A protein surface rich in charged side chains is already well solvated, so a binder must replace the water it displaces with suitable polar partners while finding some nonpolar area to bury. The site considered here, on a bacterial adenosylmethionine decarboxylase, posed this problem: it was largely helical and acidic, with scattered basic and hydrophobic residues. All structures and binding effects described below were predicted by computation, and none is an experimental observation.

Target sequence: MGVKKPEFGFGVHLMMDGYGCHRDLLEDIGLIYNFLDEYPAAMDMTKIMPPYVFRYNGAVPEDWGISGFVLIAESHISIHTFPEKLYLSVDIFSCKPFDVDKAVEAIRDQFQIKKYEMNVLDRGQEFPNTLSASAQVVRMDRSLRQRTR

Starting antibody Fv, heavy and light variable domains: VH: DVQLQESGPSLVKPSQTLSLTCSVTGDSLSKNVQSWIRKFPGNRLEYMGYVLSNGKTGYNPSLKSRISITRDTSKNQYYLDLNSVTTEDTATYYCANFNLRYWGQGTLVTVSA VL: DIVLTQSPATLSVTPGNSVSLSCRASQSIDDFLHWYQQKSHESPRLLIKAASTLFSGIPSRFSGSGSGTDFTLSINSVETEDFGMYFCQQNYDDLYTFGGGTKLEIK

Co-folded model of the target and the binder:
Amino acid sequence: MGVKKPEFGFGVHLMMDGYGCHRDLLEDIGLIYNFLDEYPAAMDMTKIMPPYVFRYNGAVPEDWGISGFVLIAESHISIHTFPEKLYLSVDIFSCKPFDVDKAVEAIRDQFQIKKYEMNVLDRGQEFPNTLSASAQVVRMDRSLRQRTR
Amino acid sequence: DVQLQESGPSLVKPSQTLSLTCSVTGDSLSKNVQSWIRKFPGNRLEYMGYVLSNGKTGYNPSLKSRISITRDTSKNQYYLDLNSVTTEDTATYYCANFNLRYWGQGTLVTVSA
Amino acid sequence: DIVLTQSPATLSVTPGNSVSLSCRASQSIDDFLHWYQQKSHESPRLLIKAASTLFSGIPSRFSGSGSGTDFTLSINSVETEDFGMYFCQQNYDDLYTFGGGTKLEIK
Repeated sequence: MGVKKPEFGFGVHLMMDGYGCHRDLLEDIGLIYNFLDEYPAAMDMTKIMPPYVFRYNGAVPEDWGISGFVLIAESHISIHTFPEKLYLSVDIFSCKPFDVDKAVEAIRDQFQIKKYEMNVLDRGQEFPNTLSASAQVVRMDRSLRQRTR
Repeated sequence: DVQLQESGPSLVKPSQTLSLTCSVTGDSLSKNVQSWIRKFPGNRLEYMGYVLSNGKTGYNPSLKSRISITRDTSKNQYYLDLNSVTTEDTATYYCANFNLRYWGQGTLVTVSA
Repeated sequence: DIVLTQSPATLSVTPGNSVSLSCRASQSIDDFLHWYQQKSHESPRLLIKAASTLFSGIPSRFSGSGSGTDFTLSINSVETEDFGMYFCQQNYDDLYTFGGGTKLEIK
């Protein structure tokens, strides 16, 4: 049984910050590539590209790490690590519903995160999920302009 | 799905090197990081160490002077070498992924003159 | 080293009854405690991760609880296939350690 889409709303953005991670896991570019390559399927999401993963260097020597992302049909997943600081950040933005708690637990398990914080936002609240909803947004915009004059 | 299989000799003489191979098939997440664990007679389990996809290792301090874990990415094989063995190294040896979700079948290695 | 102490060492039970197995850590390990089952001639199988999360494919009669230093694995209505060894394991620090095990056997 499929989930009925609301008339409006694009999707959910999970932002996760992890602390006290296992340093060796945060340094492993291949491990991070494979996580981004395989995890979308675990969320029943479809990649539209191979992951792009690279080492980066920040403004100070200890602010180096691994950065990567993968685009999915539903939007994206990104990750940034700071191995010297035992820190990572993960973004998951998707128009397809997903279980946020399960996602957080999977990421905690993958990187052995001891402490984390998370934020979840609904994005694109006026995004029309049908063509009829799109026409409705346009008419409402014209109405609002007339009123605010 | 992930499959892990240990192979190597079942009998090793004291002072020799115990050498085992772990062959891994399945998804790439399970192929990135391999651990070795051993189970002594009497059911005590000991984590031995790991190797990451980039070759970095972490070893149990009690084994640090004797252990080497390596990999051959072209063969999807991971190797355990334990030097200078004694009868106290008699155990069933397992390979597993880093999170210990998937384990091989185990191989009994006896150290005996 | 973080020491995990399991009790009892052996637990005899009639199928259909419920049991609880204890694991105590020598220091707080938050929820970084995992439970494994090992039957005769088999390799260990993960049952519960992170103290209370049931691993995929594991029957719901298994459950885990606890945090910090005291952890419990519960089996509701033990079945004949459940007999074997049970181990707890921690990954709070880089040196993983295991408990000494609890043998679950038929009464």

Residues are numbered sequentially along each chain, without an antibody numbering scheme. In the starting model, heavy-chain CDR-H1 lay against target N34 and E38, CDR-H2 faced target D24, E27 and D28, and CDR-H3 reached target H22, L25, D109 and Q112. The light chain met target H22, R108 and the stretch from Q112 to K114. Each step was compared with the baseline, the best design up to that point.

## Step 1

Heavy-chain N32→E/F98→L ranked lower than the starting design and was not retained. In CDR-H1, N32 had hydrogen-bonded to target N34, while F98 in CDR-H3 had rested against target H22, L25 and Q112. The variant could not be placed reliably, so its contacts were unknown. Adding a carboxylate near an acidic surface and shrinking an aromatic contact were both plausible liabilities.

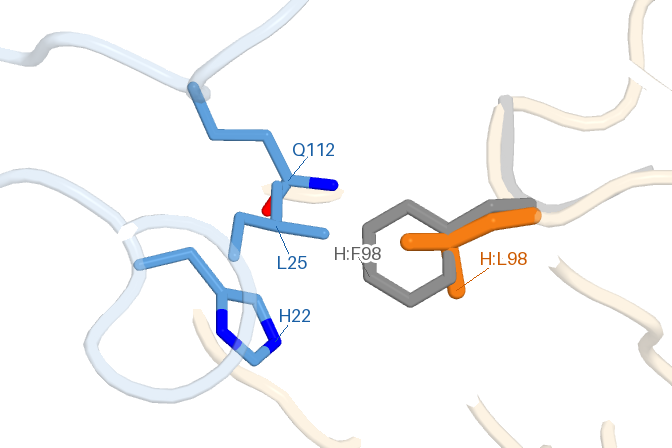
Heavy-chain F98→L is shown with target H22, L25 and Q112, with the old side chain in gray, the new one in orange and target residues in blue. Throughout, dashed lines are the polar contacts of just the one model drawn; some don't hold up in repeat predictions, and the text doesn't count them.

## Step 2

Predicted affinity increased with heavy-chain L52→T, which entered the baseline. This CDR-H2 leucine had lain against target D24 and D28, whereas threonine only grazed them. Heavy-chain Y50 gained packing against D24, although the backbone hydrogen bonds from heavy-chain S28 and L29 to target E38 were lost. A small, neutral, polar residue probably suited these carboxylates better than a hydrocarbon that shielded them from water.

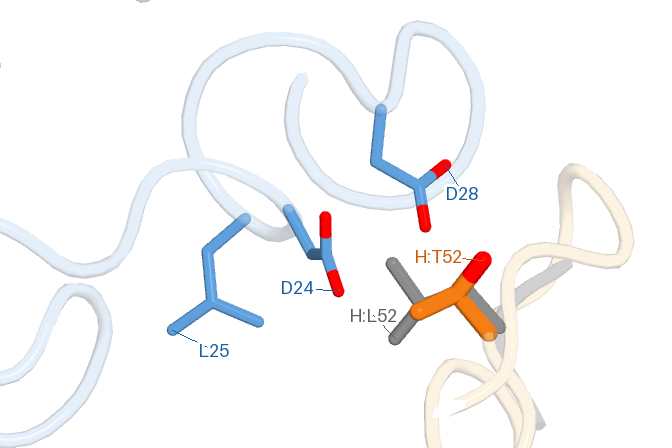
Heavy-chain L52→T is shown with target D24, L25 and D28.

## Step 3

Heavy-chain S53→T with light-chain A50→Q was predicted to bind more tightly, and both mutations were carried forward. In CDR-H2, threonine preserved the backbone and side-chain hydrogen bonds that serine had made to target D28, and it added contact with target G30. In CDR-L2, glutamine just reached target E105 and R108, where alanine had made no persistent contact. Either modest extension of the interface could have accounted for the gain.

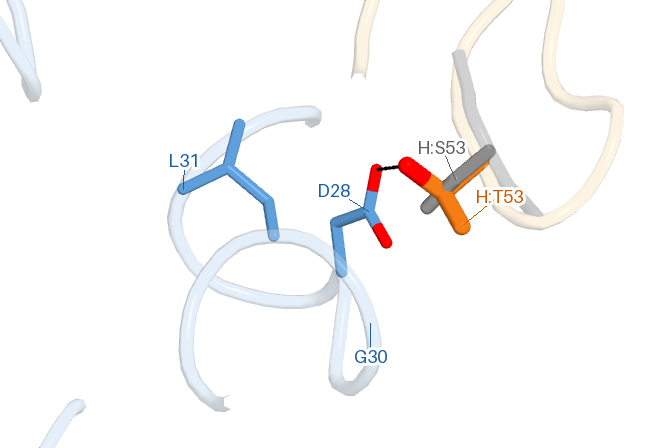
Heavy-chain S53→T is shown with target D28, G30 and L31.

## Step 4

Heavy-chain N54→F with light-chain D31→Y was predicted to bind worse, and the baseline stood. N54 in CDR-H2 had hydrogen-bonded to the backbone of target E27 and contacted D28; phenylalanine lay against target I29 instead. In CDR-L1, tyrosine packed against target R108 and hydrogen-bonded to it and to the K114 backbone, but the salt bridge from D31 to R108 was gone. The new aromatic contacts apparently did not repay the polar interactions they replaced.

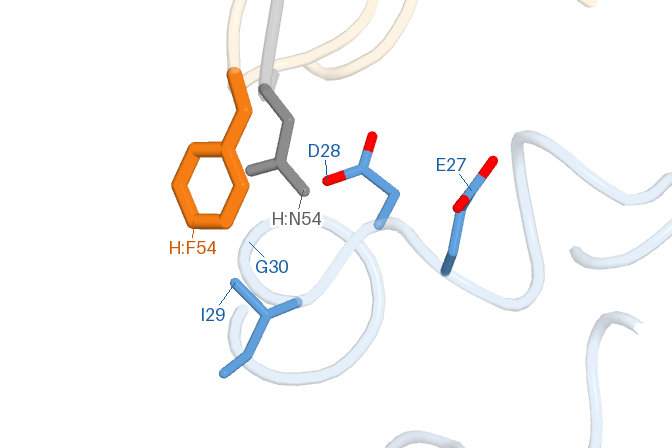
Heavy-chain N54→F is shown with target E27, D28, I29 and G30.

## Step 5

Combining heavy-chain T52→D/T57→Y with light-chain F32→Q/D94→W decreased predicted affinity, and the set was discarded. Heavy-chain D52 brought a negative charge close to target D24 and D28, while Y57, like the threonine before it, only brushed D24. In CDR-L1, glutamine gave up the packing of F32 against target Q112, I113 and K114. In CDR-L3, tryptophan still contacted target H22 but lacked the hydrogen bond made by D94. Charge repulsion, lost packing and the missing bond could each have contributed.

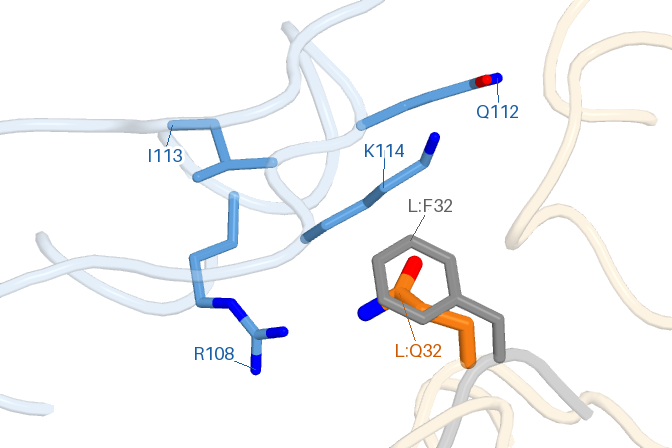
Light-chain F32→Q is shown with target R108, Q112, I113 and K114.

## Step 6

Light-chain T53→K left predicted affinity essentially unchanged and was not adopted. The longer CDR-L2 side chain lay against target E105, which threonine had scarcely reached, but it formed no salt bridge. Elsewhere, heavy-chain Y50 gained contact with target H22 as heavy-chain N32 lost packing against target N34. Proximity to an opposite charge brought no evident net benefit in this setting.

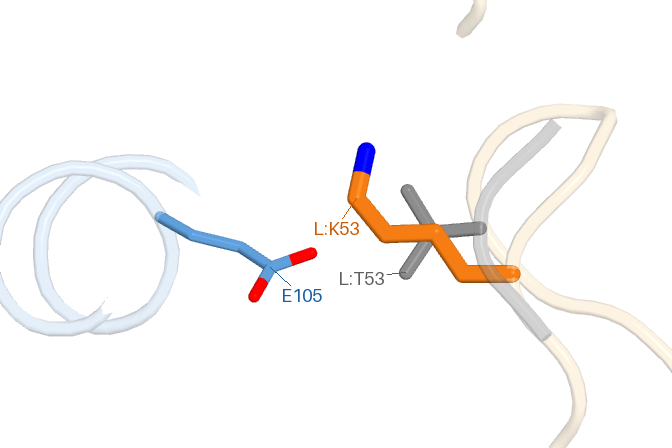
Light-chain T53→K is shown with target E105.

## Step 7

Heavy-chain N32→G/N54→L ranked far lower and was set aside. The antibody adopted a different pose, in which G32 only grazed target Q112; N32 had contacted target L31 and hydrogen-bonded to N34. Leucine at position 54 touched target D28 but lacked the hydrogen bond to the E27 backbone. Glycine may have loosened CDR-H1, although the changed pose made it difficult to assign the loss to any one contact.

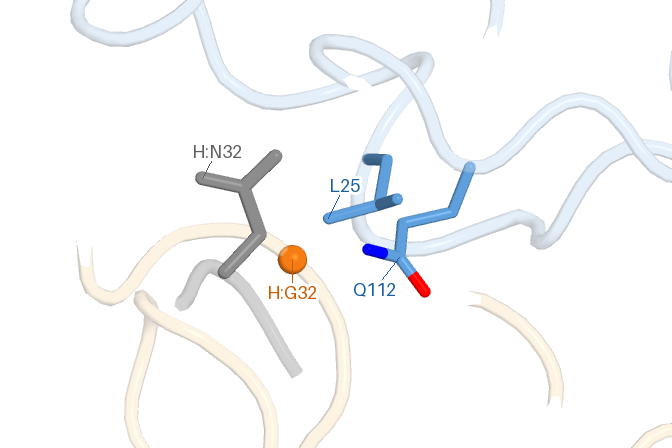
Heavy-chain N32→G is shown with target L25 and Q112, with the old binder superimposed on the new pose.

## Step 8

Predicted affinity fell sharply with heavy-chain Y50→F/N99→S, and neither mutation was kept. In CDR-H2, phenylalanine maintained ring contact with target D24 but had no hydroxyl to donate a hydrogen bond. In CDR-H3, the shorter serine lost the hydrogen bond from N99 to target D109. Both mutations thus withdrew a polar partner from an acidic residue, a likely cost whose division between them was unresolved.

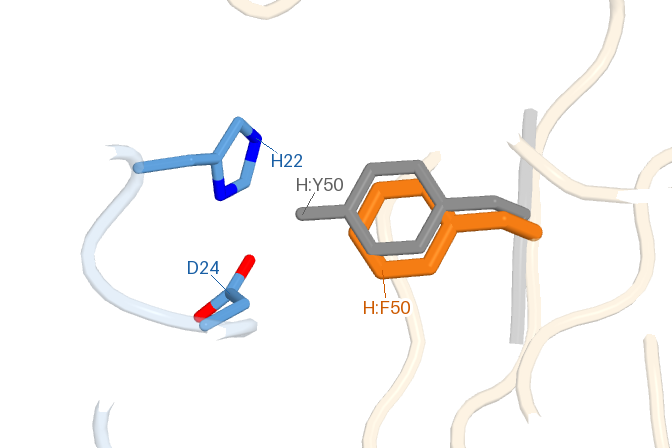
Heavy-chain Y50→F is shown with target H22 and D24.

## Step 9

Heavy-chain L29→F ranked about level with the baseline, which therefore kept leucine. That CDR-H1 residue had packed against target N34, F35 and E38. Phenylalanine shifted the contact to target E38 and Y39 and made a backbone hydrogen bond to E38. The position appeared to tolerate either hydrophobic side chain, exchanging one patch for another of similar value.

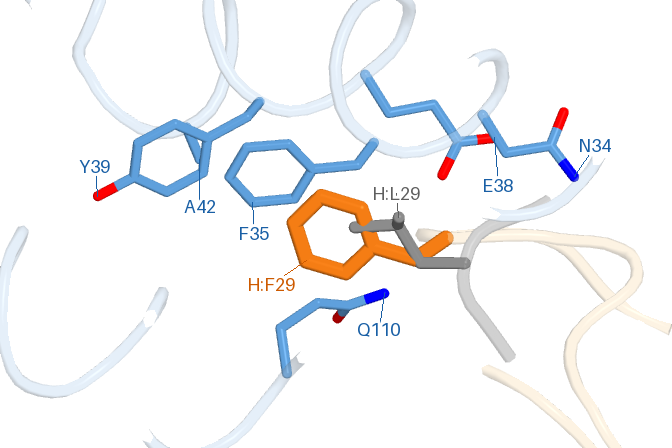
Heavy-chain L29→F is shown with target N34, F35, E38, Y39, A42 and Q110.

## Step 10

Heavy-chain R101→W with light-chain T53→K was predicted to stabilize the complex, and the pair joined the baseline. In CDR-H3, tryptophan replaced a salt bridge to target D109 with packing against the same residue. Light-chain K53 now formed a salt bridge with target E105, although it also approached the like-charged target R108. An unfavorable approach of heavy-chain D27 to target E38 disappeared. Because the lysine alone had made little difference in step 6, the gain probably came from the tryptophan or from the two acting together.

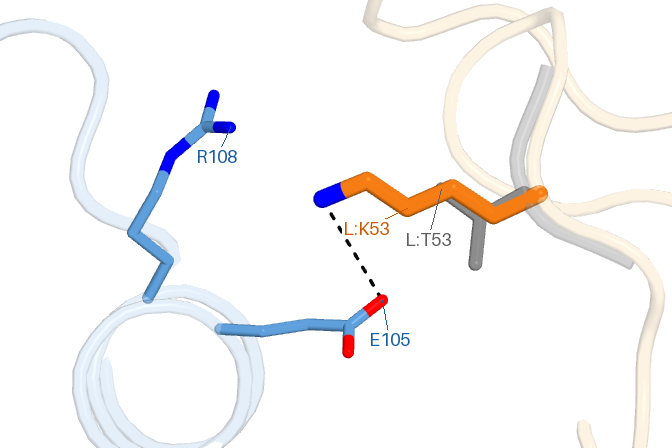
Light-chain T53→K is shown with target E105 and R108.

## Step 11

Heavy-chain N32→L/Q34→L/G58→N with light-chain D93→E ranked higher and became the baseline. Heavy-chain N32 by then only grazed target L31 and N34. Neither new CDR-H1 leucine made a persistent target contact, nor did either acidic residue at light-chain position 93 in CDR-L3, and heavy-chain N58 in CDR-H2 merely brushed target D24. Elsewhere, light-chain F32 gained packing against target Q112, and light-chain K53 no longer lay close to target R108. Direct contacts of the mutated residues did not explain the gain, which may have reflected loop positioning.

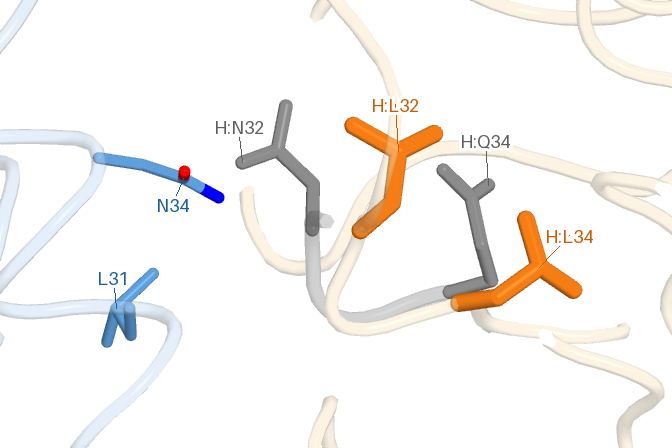
Heavy-chain N32→L/Q34→L is shown with target L31 and N34.

## Step 12

Heavy-chain Y50→N/T52→N with light-chain F32→S/D94→L was predicted to bind much more weakly and was rejected. No dependable pose emerged. In the baseline, heavy-chain Y50 had hydrogen-bonded to target D24, with T52 at the margin of D24 and D28. Light-chain F32 had covered target R108, Q112 and K114, and light-chain D94 had hydrogen-bonded to target H22. Removing aromatic and polar contacts from both chains at once probably left too little to fix the orientation.

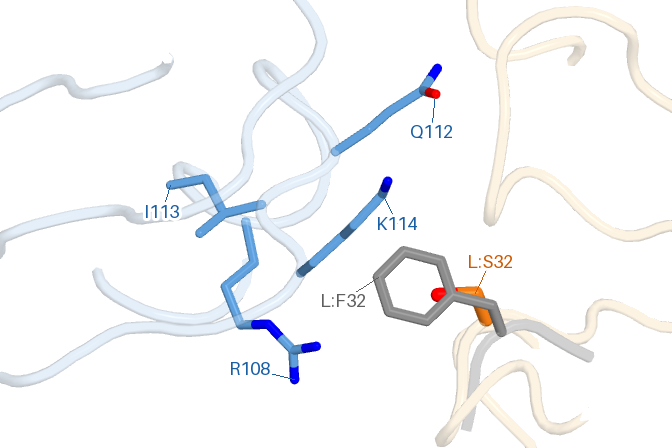
Light-chain F32→S is shown with target R108, Q112, I113 and K114.

## Step 13

Heavy-chain F98→L with light-chain Y92→D lowered predicted affinity, leaving the baseline in place. Leucine retained contact with target L25 but did not reach H22 or Q112. In CDR-L3, aspartate preserved the backbone hydrogen bond to target K114 but lost the ring's packing against it and gained no salt bridge. Light-chain F32 also lost contact with target Q112. The result agreed with step 1 in suggesting a role for the F98 ring, although F98→L was never tested alone.

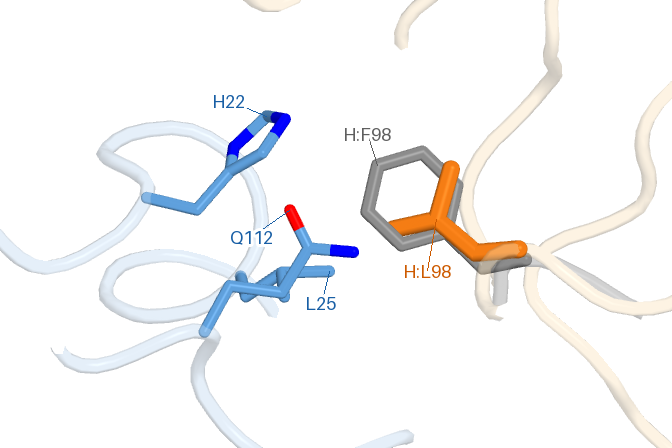
Heavy-chain F98→L is shown with target H22, L25 and Q112.

## Step 14

Heavy-chain Y50→F with light-chain F32→L was predicted to destabilize the complex markedly and was dropped. Heavy-chain F50 contacted target H22 and D24 but again lacked the hydrogen bond to D24. Light-chain L32 reached only target K114, leaving the ring's contacts with R108 and Q112 unfilled. New hydrogen bonds from heavy-chain N58 to target D24 and from light-chain Q50 to target D109 did not compensate. The large losses here and in step 8 pointed to the tyrosine hydroxyl, though a second mutation accompanied it each time.

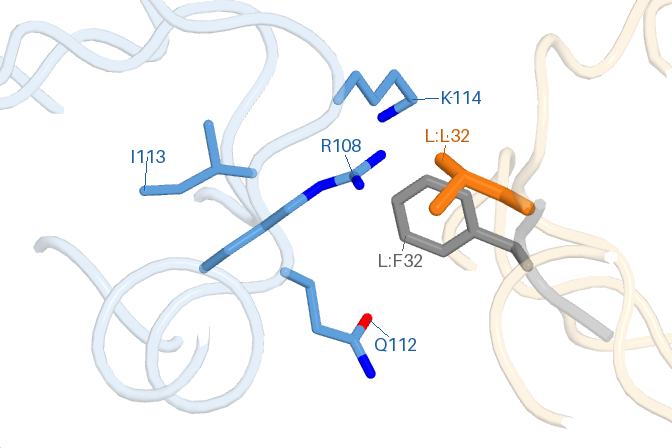
Light-chain F32→L is shown with target R108, Q112, I113 and K114.

## Step 15

Heavy-chain V33→F with light-chain D31→W/K49→N/Y96→N ranked far below the baseline and was not kept. The variant had no reliable placement on the target. The light-chain mutations removed the side chains behind the D31 salt bridge to target R108, the salt bridges from framework K49 to target E105 and D109, and the hydrogen bond from Y96 in CDR-L3 to target Q112. Heavy-chain V33 in CDR-H1 had lightly touched target L25, D28 and L31, and phenylalanine may have crowded that space.

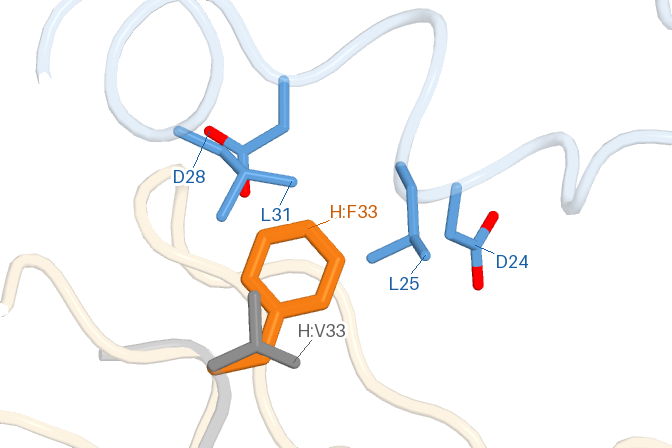
Heavy-chain V33→F is shown with target D24, L25, D28 and L31, with the variant superimposed on the earlier design's pose.

## Step 16

Heavy-chain K31→S/N54→P with light-chain N91→G/Y96→M was predicted to bind more weakly, and the baseline was retained. Heavy-chain S31 in CDR-H1 gained a backbone hydrogen bond to target N34, and P54 packed against target D28, both replacing marginal contacts. In light-chain CDR-L3, G91 remained as peripheral to target Q112 as asparagine had been, while M96 lost the tyrosine's hydrogen bond to Q112 and made no persistent contact. That loss, or altered loop geometry from proline and glycine, may have outweighed the gains.

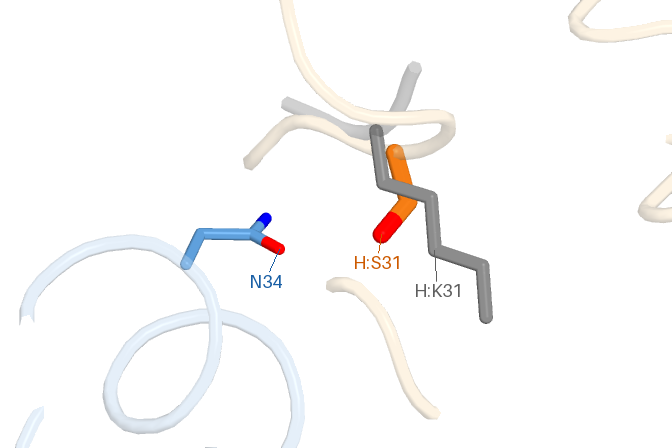
Heavy-chain K31→S is shown with target N34.

## Resulting design and site preferences

The best design was that of step 11, which ranked far above the start and had a confidently predicted interface. It carried heavy-chain N32→L/Q34→L/L52→T/S53→T/G58→N/R101→W and light-chain A50→Q/T53→K/D93→E.

Final sequence: VH: DVQLQESGPSLVKPSQTLSLTCSVTGDSLSKLVLSWIRKFPGNRLEYMGYVTTNGKTNYNPSLKSRISITRDTSKNQYYLDLNSVTTEDTATYYCANFNLWYWGQGTLVTVSA VL: DIVLTQSPATLSVTPGNSVSLSCRASQSIDDFLHWYQQKSHESPRLLIKQASKLFSGIPSRFSGSGSGTDFTLSINSVETEDFGMYFCQQNYEDLYTFGGGTKLEIK

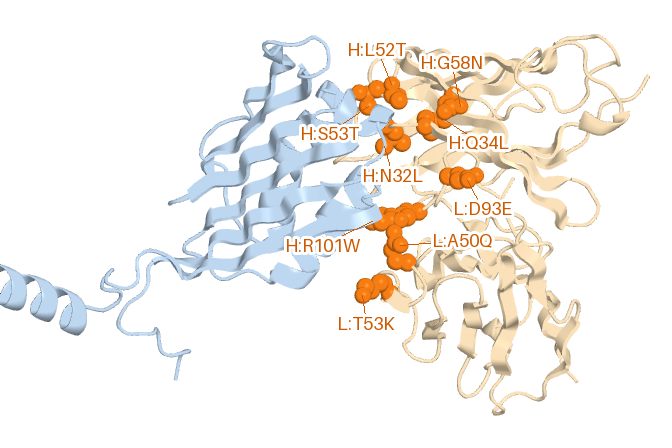
The final complex is shown with the target in pale blue, the binder in pale orange and side chains that differ from the start as orange spheres.

At target D24, E27 and D28, the predictions favored hydrogen-bond donors and positive charge: hydroxyls from heavy-chain Y50 and T53, salt bridges from heavy-chain K56, and a small neutral residue at heavy-chain position 52. Aromatic rings were favored at heavy-chain F98, over target H22, L25 and Q112, and at light-chain F32 and Y92, beside target K114. Around target E105, R108 and D109, the preferred arrangement combined salt bridges from light-chain D31 and K49 with packing from heavy-chain W101 and light-chain K53. Heavy-chain N99 and light-chain Y96 supplied hydrogen bonds to target Q112, as light-chain D94 did to target H22. Heavy-chain CDR-H1 was not a principal contact in the final model.

The predictions disfavored variants that added negative charge beside target D24 and D28, removed the heavy-chain Y50 hydroxyl, shrank the contacting aromatic rings, replaced light-chain D31 with an aromatic residue or placed a nonpolar residue at heavy-chain position 54. Most of these preferences were inferred from combined mutations, so they were less certain for any single position.